# Editing a nanobody against a bacterial SH3 domain-containing protein

A tryptophan on one strand of the target meets the nanobody's CDR3 loop, with an asparagine, a proline and a phenylalanine gathered against it. The target is an SH3 domain-containing protein from Pseudomonadota, and this site is rich in aromatic rings and glutamates.

Target sequence: MHYEVIQRHRSEYPAPITFSRGAPLFVGERYEGAEGWEDWYFCSTPGQREGWVPAQVFNMTAPGAGVAMEDYTARELDVEVGERLEGGRELGGWLWCSRTGGEAGWVPLDCLQEVSA

Starting nanobody: EVQLVESGGGVVQPGGSLRLSCAASGFAISSKVMYWYRQAAGIERELIASIDKSGHTNYVKSVKGRFTISRDNSENTMYLQMNSLRAEDTGLYYCATAAMTGNPFLPENHWGQGTLVTVSS

The two are predicted to dock like this:
Amino acid sequence: MHYEVIQRHRSEYPAPITFSRGAPLFVGERYEGAEGWEDWYFCSTPGQREGWVPAQVFNMTAPGAGVAMEDYTARELDVEVGERLEGGRELGGWLWCSRTGGEAGWVPLDCLQEVSA
Amino acid sequence: EVQLVESGGGVVQPGGSLRLSCAASGFAISSKVMYWYRQAAGIERELIASIDKSGHTNYVKSVKGRFTISRDNSENTMYLQMNSLRAEDTGLYYCATAAMTGNPFLPENHWGQGTLVTVSS
Repeated sequence: MHYEVIQRHRSEYPAPITFSRGAPLFVGERYEGAEGWEDWYFCSTPGQREGWVPAQVFNMTAPGAGVAMEDYTARELDVEVGERLEGGRELGGWLWCSRTGGEAGWVPLDCLQEVSA
Repeated sequence: EVQLVESGGGVVQPGGSLRLSCAASGFAISSKVMYWYRQAAGIERELIASIDKSGHTNYVKSVKGRFTISRDNSENTMYLQMNSLRAEDTGLYYCATAAMTGNPFLPENHWGQGTLVTVSS
């Protein structure tokens, strides 16, 4: 799936939560807000600031505790109008995007237009 | 307007006790997971305890068995009972709850101003 950037995006948060499979998580509250955020949880892990984490990436092992089942990062990708990106996973109005050269991160779908390969 | 105000800090001897309070306004504490953090000088804030909407509690290893988190929903106030205090418990104590920002990649807490606990001989 290929996308073109139609609106510039810049990261707003300097310390996105990032962890590897197997990391222990404190699992806080479930997000209760805008539609499309069902099953996001406010999590922390040693060495990281807190962040919202989709339930798909961890298992709850006890009330308030979990273990990461896959690598995850909340890192956003800074993009300019006209860039071409490969898109992957979509979550909550955001798309995991890769640029040529391997840099990747989350980009709002509102900044993107799907294009044919 | 979400506000959190901590109180109850002070100077105690090792082995002593203190009870901290966190008065909340602008939301019902029964509707949120509530947290206690502490910050020693020169160190990042660390999560030490939480209480969820059902009253289920979690503690970090360093305070488990000595500290008890509780709340009074009718007073919209959370508490931290600290027993068997040690010198390493010295620091600023904050209550917190997650802020809902609409962007999943911009996490924030609502914080109080903190209350100082000093454990000294």

That tryptophan is the target's W94. Residues are numbered sequentially along each chain, without an antibody numbering scheme. All structures and binding changes here are computed rather than measured.

The binder's CDR3 also covers the target's Y13, F42 and W52, while CDR1 and CDR2 offer lysines to its E29 and E32. Each trial edits the working design, meaning the best design so far, and is compared with it.

## Trial 1: F105M

With F105M, the predicted affinity stays about where it was, and the working design is unchanged. F105, in CDR3, lies against the target's W40, A74, E76, W94 and W106. Methionine keeps only W94 and W106 but adds W37, while the binder's neighbouring P104 trades the target's W40 and W94 for Y31 and W52. Methionine's flexible, sulfur-containing chain suits aromatic surroundings, so the new packing may offset the losses.

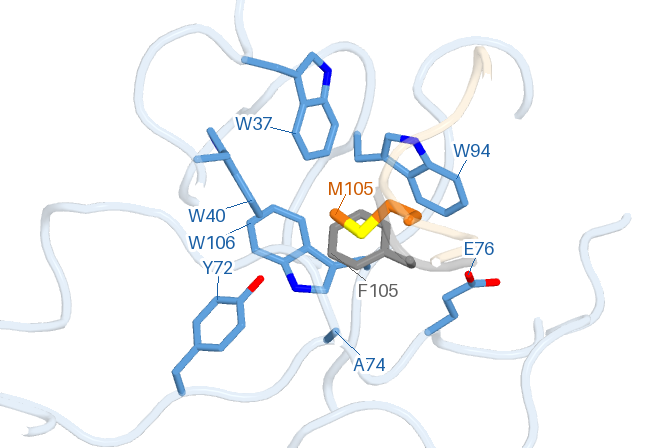
F105M, with the old side chain in gray, the new one in orange and target residues including W40, W94 and W106 in blue. These views use one predicted model apiece and draw its polar contacts as dashes; the description keeps to bonds found in a majority of the models.

## Trial 2: P107N

P107N against the working design: the advantage in predicted binding goes to the working design. This CDR3 proline rests on the target's Y13, E50 and G51. The variant cannot be placed reliably, but asparagine probably loosens the loop and offers the tyrosine a poorer surface.

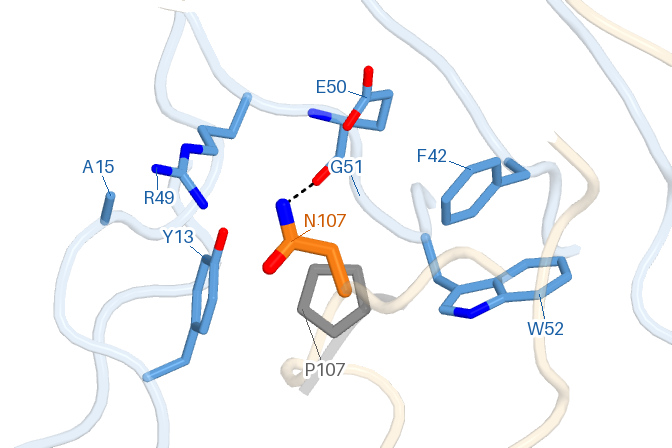
P107N beside the target's Y13, E50 and G51.

## Trial 3: P107Q

All told, the P107Q variant is predicted to bind more weakly. It is uncertain whether glutamine keeps proline's contacts with the target's Y13, E50 and G51. Amides of both lengths lose ground, which suggests that proline's compact, rigid ring matters more than reach.

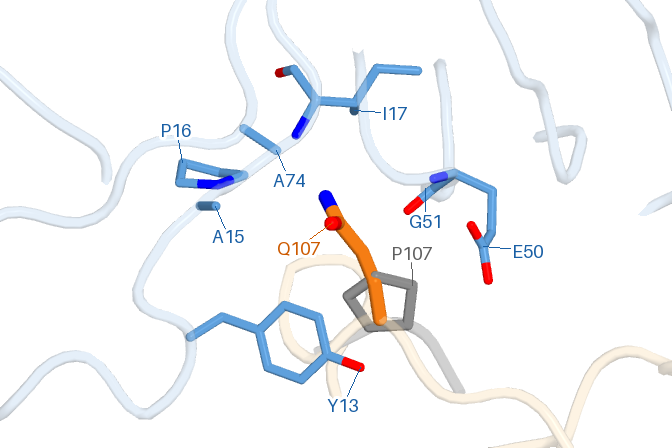
P107Q with the target's Y13, A15, E50 and G51.

## Trial 4: N103F

Put simply, N103F is expected to make this binder stick less tightly. N103, in CDR3, touches the target's W94. Phenylalanine could in principle stack on tryptophan, but no dependable pose emerges. The ring may be too bulky, or too nonpolar for a spot near the target's E12 and E76.

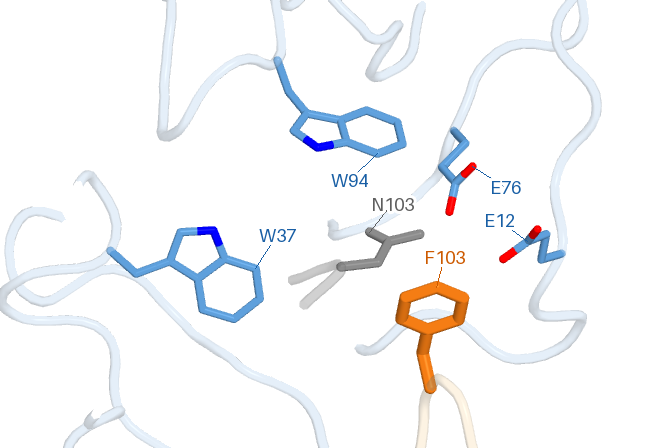
N103F laid onto the earlier design's pose, near the target's E12, E76 and W94.

## Trial 5: K32N

With K32N, the predicted affinity falls sharply. K32, in CDR1, forms a salt bridge with the target's E29. The variant's geometry is unresolved, but asparagine is shorter and neutral, so losing that charge pair is the likely cost.

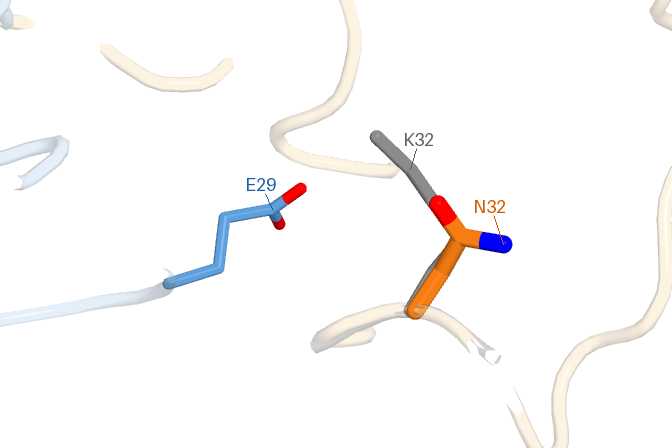
K32N overlaid on the earlier design's pose, with the target's E29.

## Trial 6: M100G

Between M100G and the working design, computed binding favors the working design. M100, in CDR3, lies across the target's E29, Y31 and W52. Glycine has no side chain to cover that surface and makes a loop more flexible. Either effect could contribute, and the modelled complex is too uncertain to separate them.

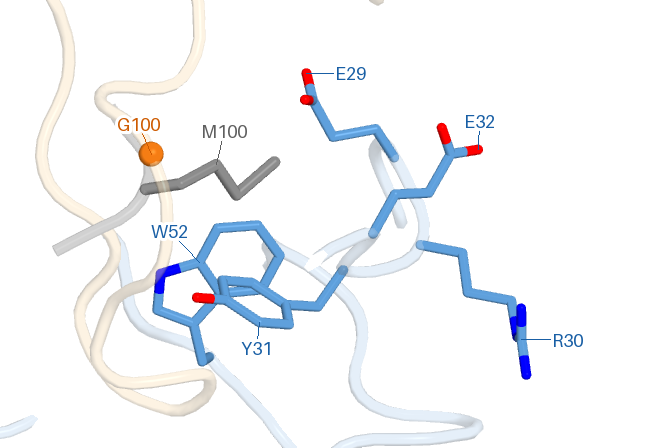
M100G laid onto the earlier design's pose, beside the target's E29, Y31 and W52.

## Trial 7: F105K

Overall, the F105K variant is predicted to bind far more weakly. Phenylalanine nestles among the target's W40, W94 and W106, whereas the lysine variant has no trustworthy placement. Since the similarly shaped methionine is tolerated, the likely problem is burying a charge, even with the target's E76 nearby.

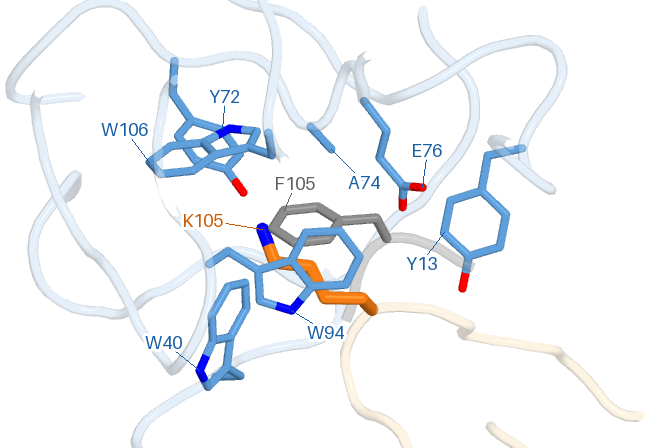
F105K among the target's W40, E76, W94 and W106.

## Trial 8: F105L

In short, F105L loosens the binder's predicted grip. Leucine is hydrophobic, like the phenylalanine it replaces among the target's tryptophans, but its contacts cannot be assigned with confidence. Its branched shape may fit less well than a flat ring or a pliable methionine, so hydrophobicity alone seems insufficient.

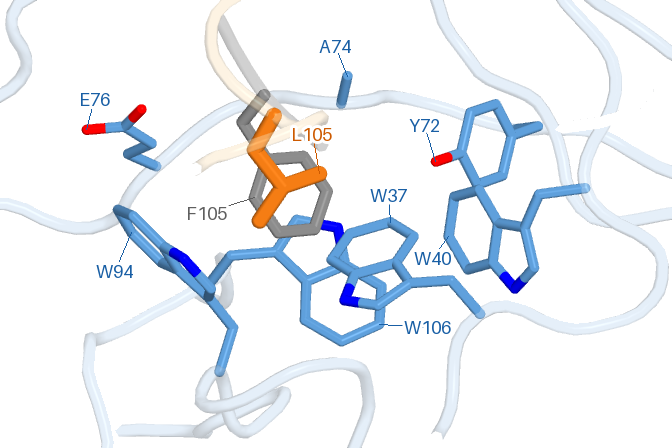
F105L with the target's W37, W40, W94 and W106.

## Trial 9: A98Y

With A98Y, the computed affinity drops steeply. A98, near the start of CDR3, fits against the target's E29, F42 and W52. Where a methyl group already reaches the target, a tyrosine ring probably has no room, although there is no reliable structure to confirm a clash.

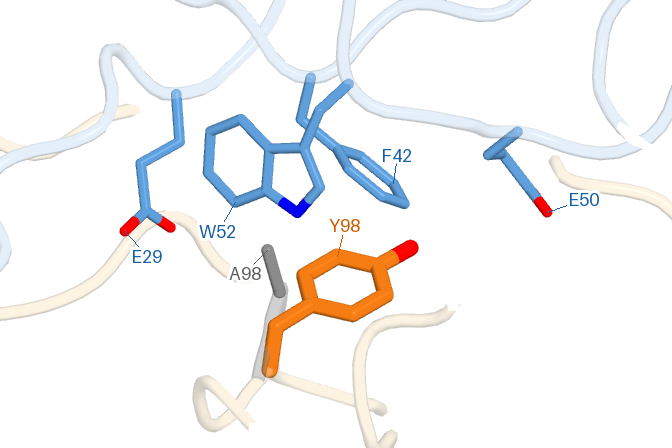
A98Y beside the target's E29, F42, E50 and W52.

## Trial 10: N109P

N109P versus the working design: the working design comes out ahead in predicted binding. N109, late in CDR3, leans on the target's F42. How the variant sits is unclear, but proline removes a backbone NH and restricts backbone angles, which may distort the base of the loop.

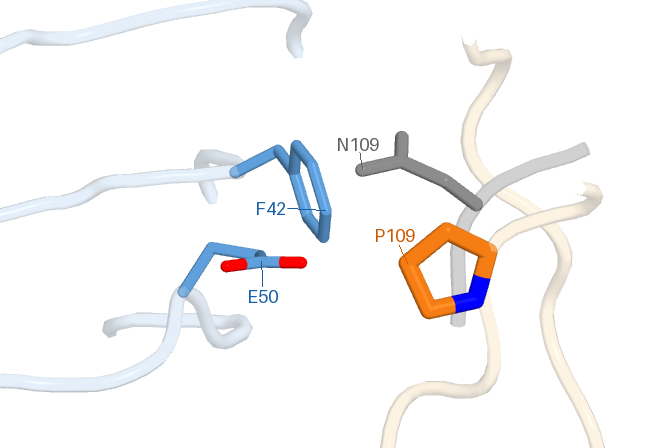
N109P with the target's F42 and E50.

## Trial 11: L106A

All told, the L106A variant is predicted to bind more strongly, and it becomes the working design. Alanine at this CDR3 position keeps leucine's contacts with the target's E12 and Y13, and the binder's N103 gains a hydrogen bond to E12. Trimming the side chain may let the loop settle closer to that glutamate. An edit's benefit can thus appear at a neighbouring residue.

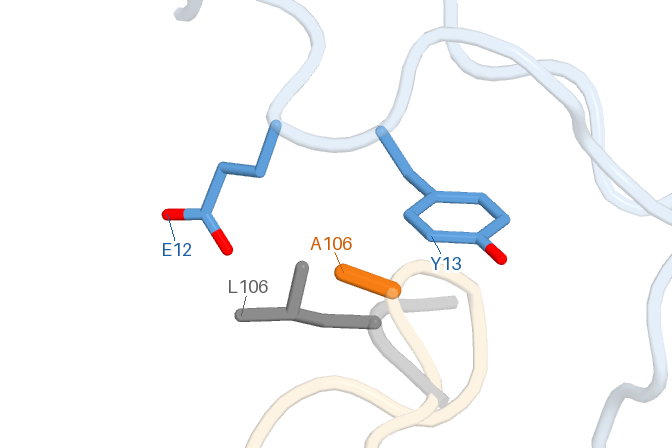
L106A beside the target's E12 and Y13.

## Trial 12: M100R

Put simply, M100R is expected to make the binder stick far less tightly. Methionine contacts the target's E29, Y31 and W52, and the arginine variant yields no convincing pose. Despite the nearby glutamates, this position seems to need uncharged packing against the rings, a reading that also fits the loss with glycine.

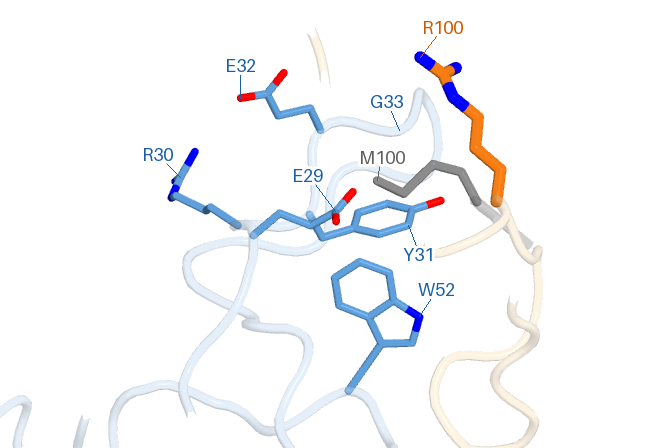
M100R among the target's E29, Y31, E32 and W52.

## Trial 13: T101F

With T101F, the modelled affinity falls a long way. T101, in CDR3, has a backbone hydrogen bond to the target's Y31. Changing a side chain need not break such a bond, and the variant's contacts are unknown, so the contacts do not explain the loss. The large ring might force the loop out of position.

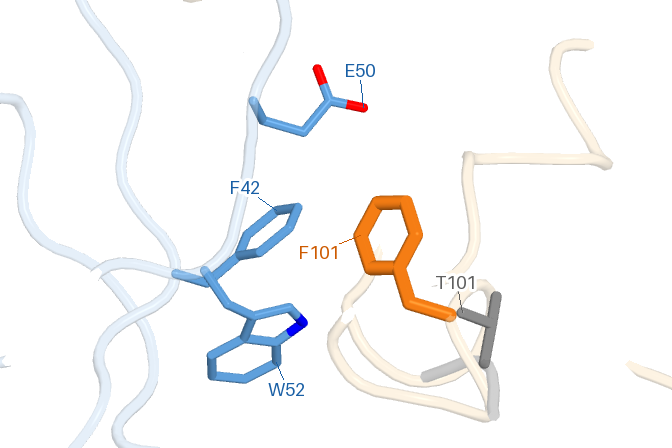
T101F with the target's F42, E50 and W52.

## Trial 14: K32E

K32E against the working design: a large advantage in predicted binding to the working design. The edit reverses the charge that pairs with the target's E29. The variant's placement is doubtful, but repulsion probably replaces attraction. Together with K32N, this points to a need for positive charge here.

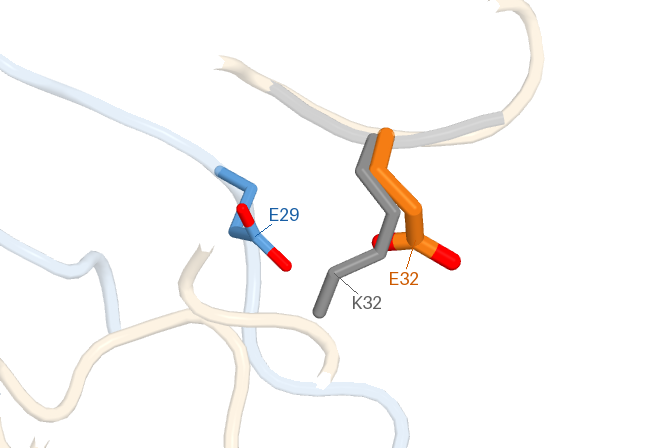
K32E superimposed on the earlier design's pose, with the target's E29.

## Trial 15: G102S

Taken as a whole, the G102S variant is predicted to bind more strongly, and the edit joins L106A in the working design. G102, in CDR3, only grazes the target's E35 and W37, whereas serine sits against E35. Elsewhere, the binder's M100 gains contact with the target's G33, and the binder's V33 loses a backbone hydrogen bond to the target's E29. Serine may help by adding a small polar surface beside the glutamate and steadying the loop.

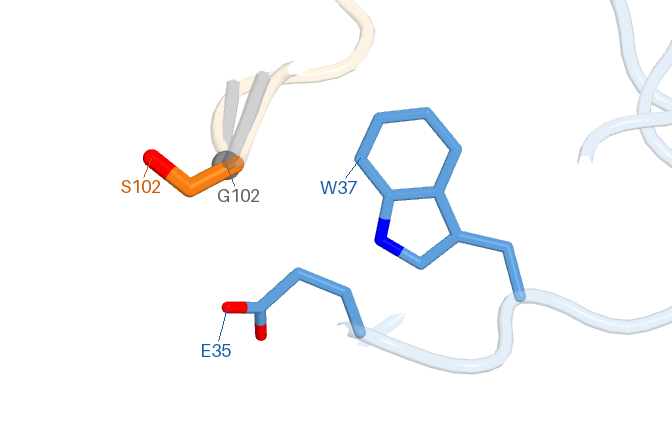
G102S beside the target's E35 and W37.

## Trial 16: N109V

Simply put, N109V is predicted to make the binder stick more tightly, and the edit is kept. Valine retains asparagine's contact with the target's F42 and also reaches E50. The binder's Y35 gains hydrogen bonds to the backbone and side chain of the target's E29, and the binder's S50 meets the target's F26. In exchange, the binder's V60, M100 and P107 lose contact with the target's F26, E29 and E50, respectively. Valine plausibly suits the F42 ring while preserving the backbone NH that proline removes.

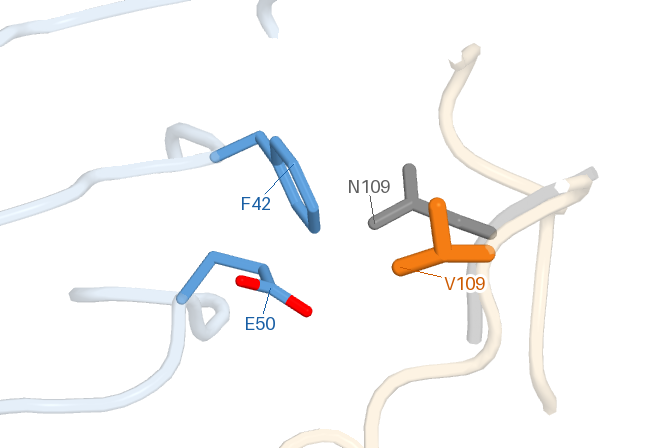
N109V with the target's F42 and E50.

## The resulting design: L106A/G102S/N109V

The best design overall carries L106A/G102S/N109V, all in CDR3. Its predicted binding is far better than that of the starting nanobody, and its interface is modelled with confidence.

Final sequence: EVQLVESGGGVVQPGGSLRLSCAASGFAISSKVMYWYRQAAGIERELIASIDKSGHTNYVKSVKGRFTISRDNSENTMYLQMNSLRAEDTGLYYCATAAMTSNPFAPEVHWGQGTLVTVSS

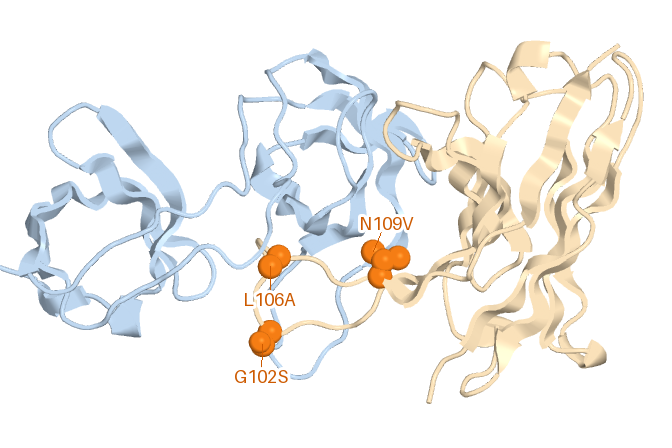
The whole final complex, with the target in pale blue, the binder in pale orange and the L106A/G102S/N109V side chains as orange spheres.

## What this target wants from a binder

The predictions favor a positive charge at binder position 32, paired with the target's E29, and a CDR3 that fits closely over the aromatic surface. Position 105 needs phenylalanine or methionine beside the target's W94 and W106. Methionine suits position 100, over the target's Y31 and W52, and proline suits 107, against its Y13. The binder's A98, T101 and N103 each fare better than the aromatic replacement tried. CDR2 and framework residues also touch the target, but their preferences are untested.

The predicted gains come from compact side chains: alanine at 106 by the target's E12 and Y13, serine at 102 by its E35, and valine at 109 on its F42 and E50. The predictions argue against neutralizing or reversing the charge at 32, adding large rings at 98, 101 or 103, and placing positive charge at 100 or 105, however acidic the surroundings. They also disfavor leucine at 105, glycine at 100, amides at 107 and proline at 109.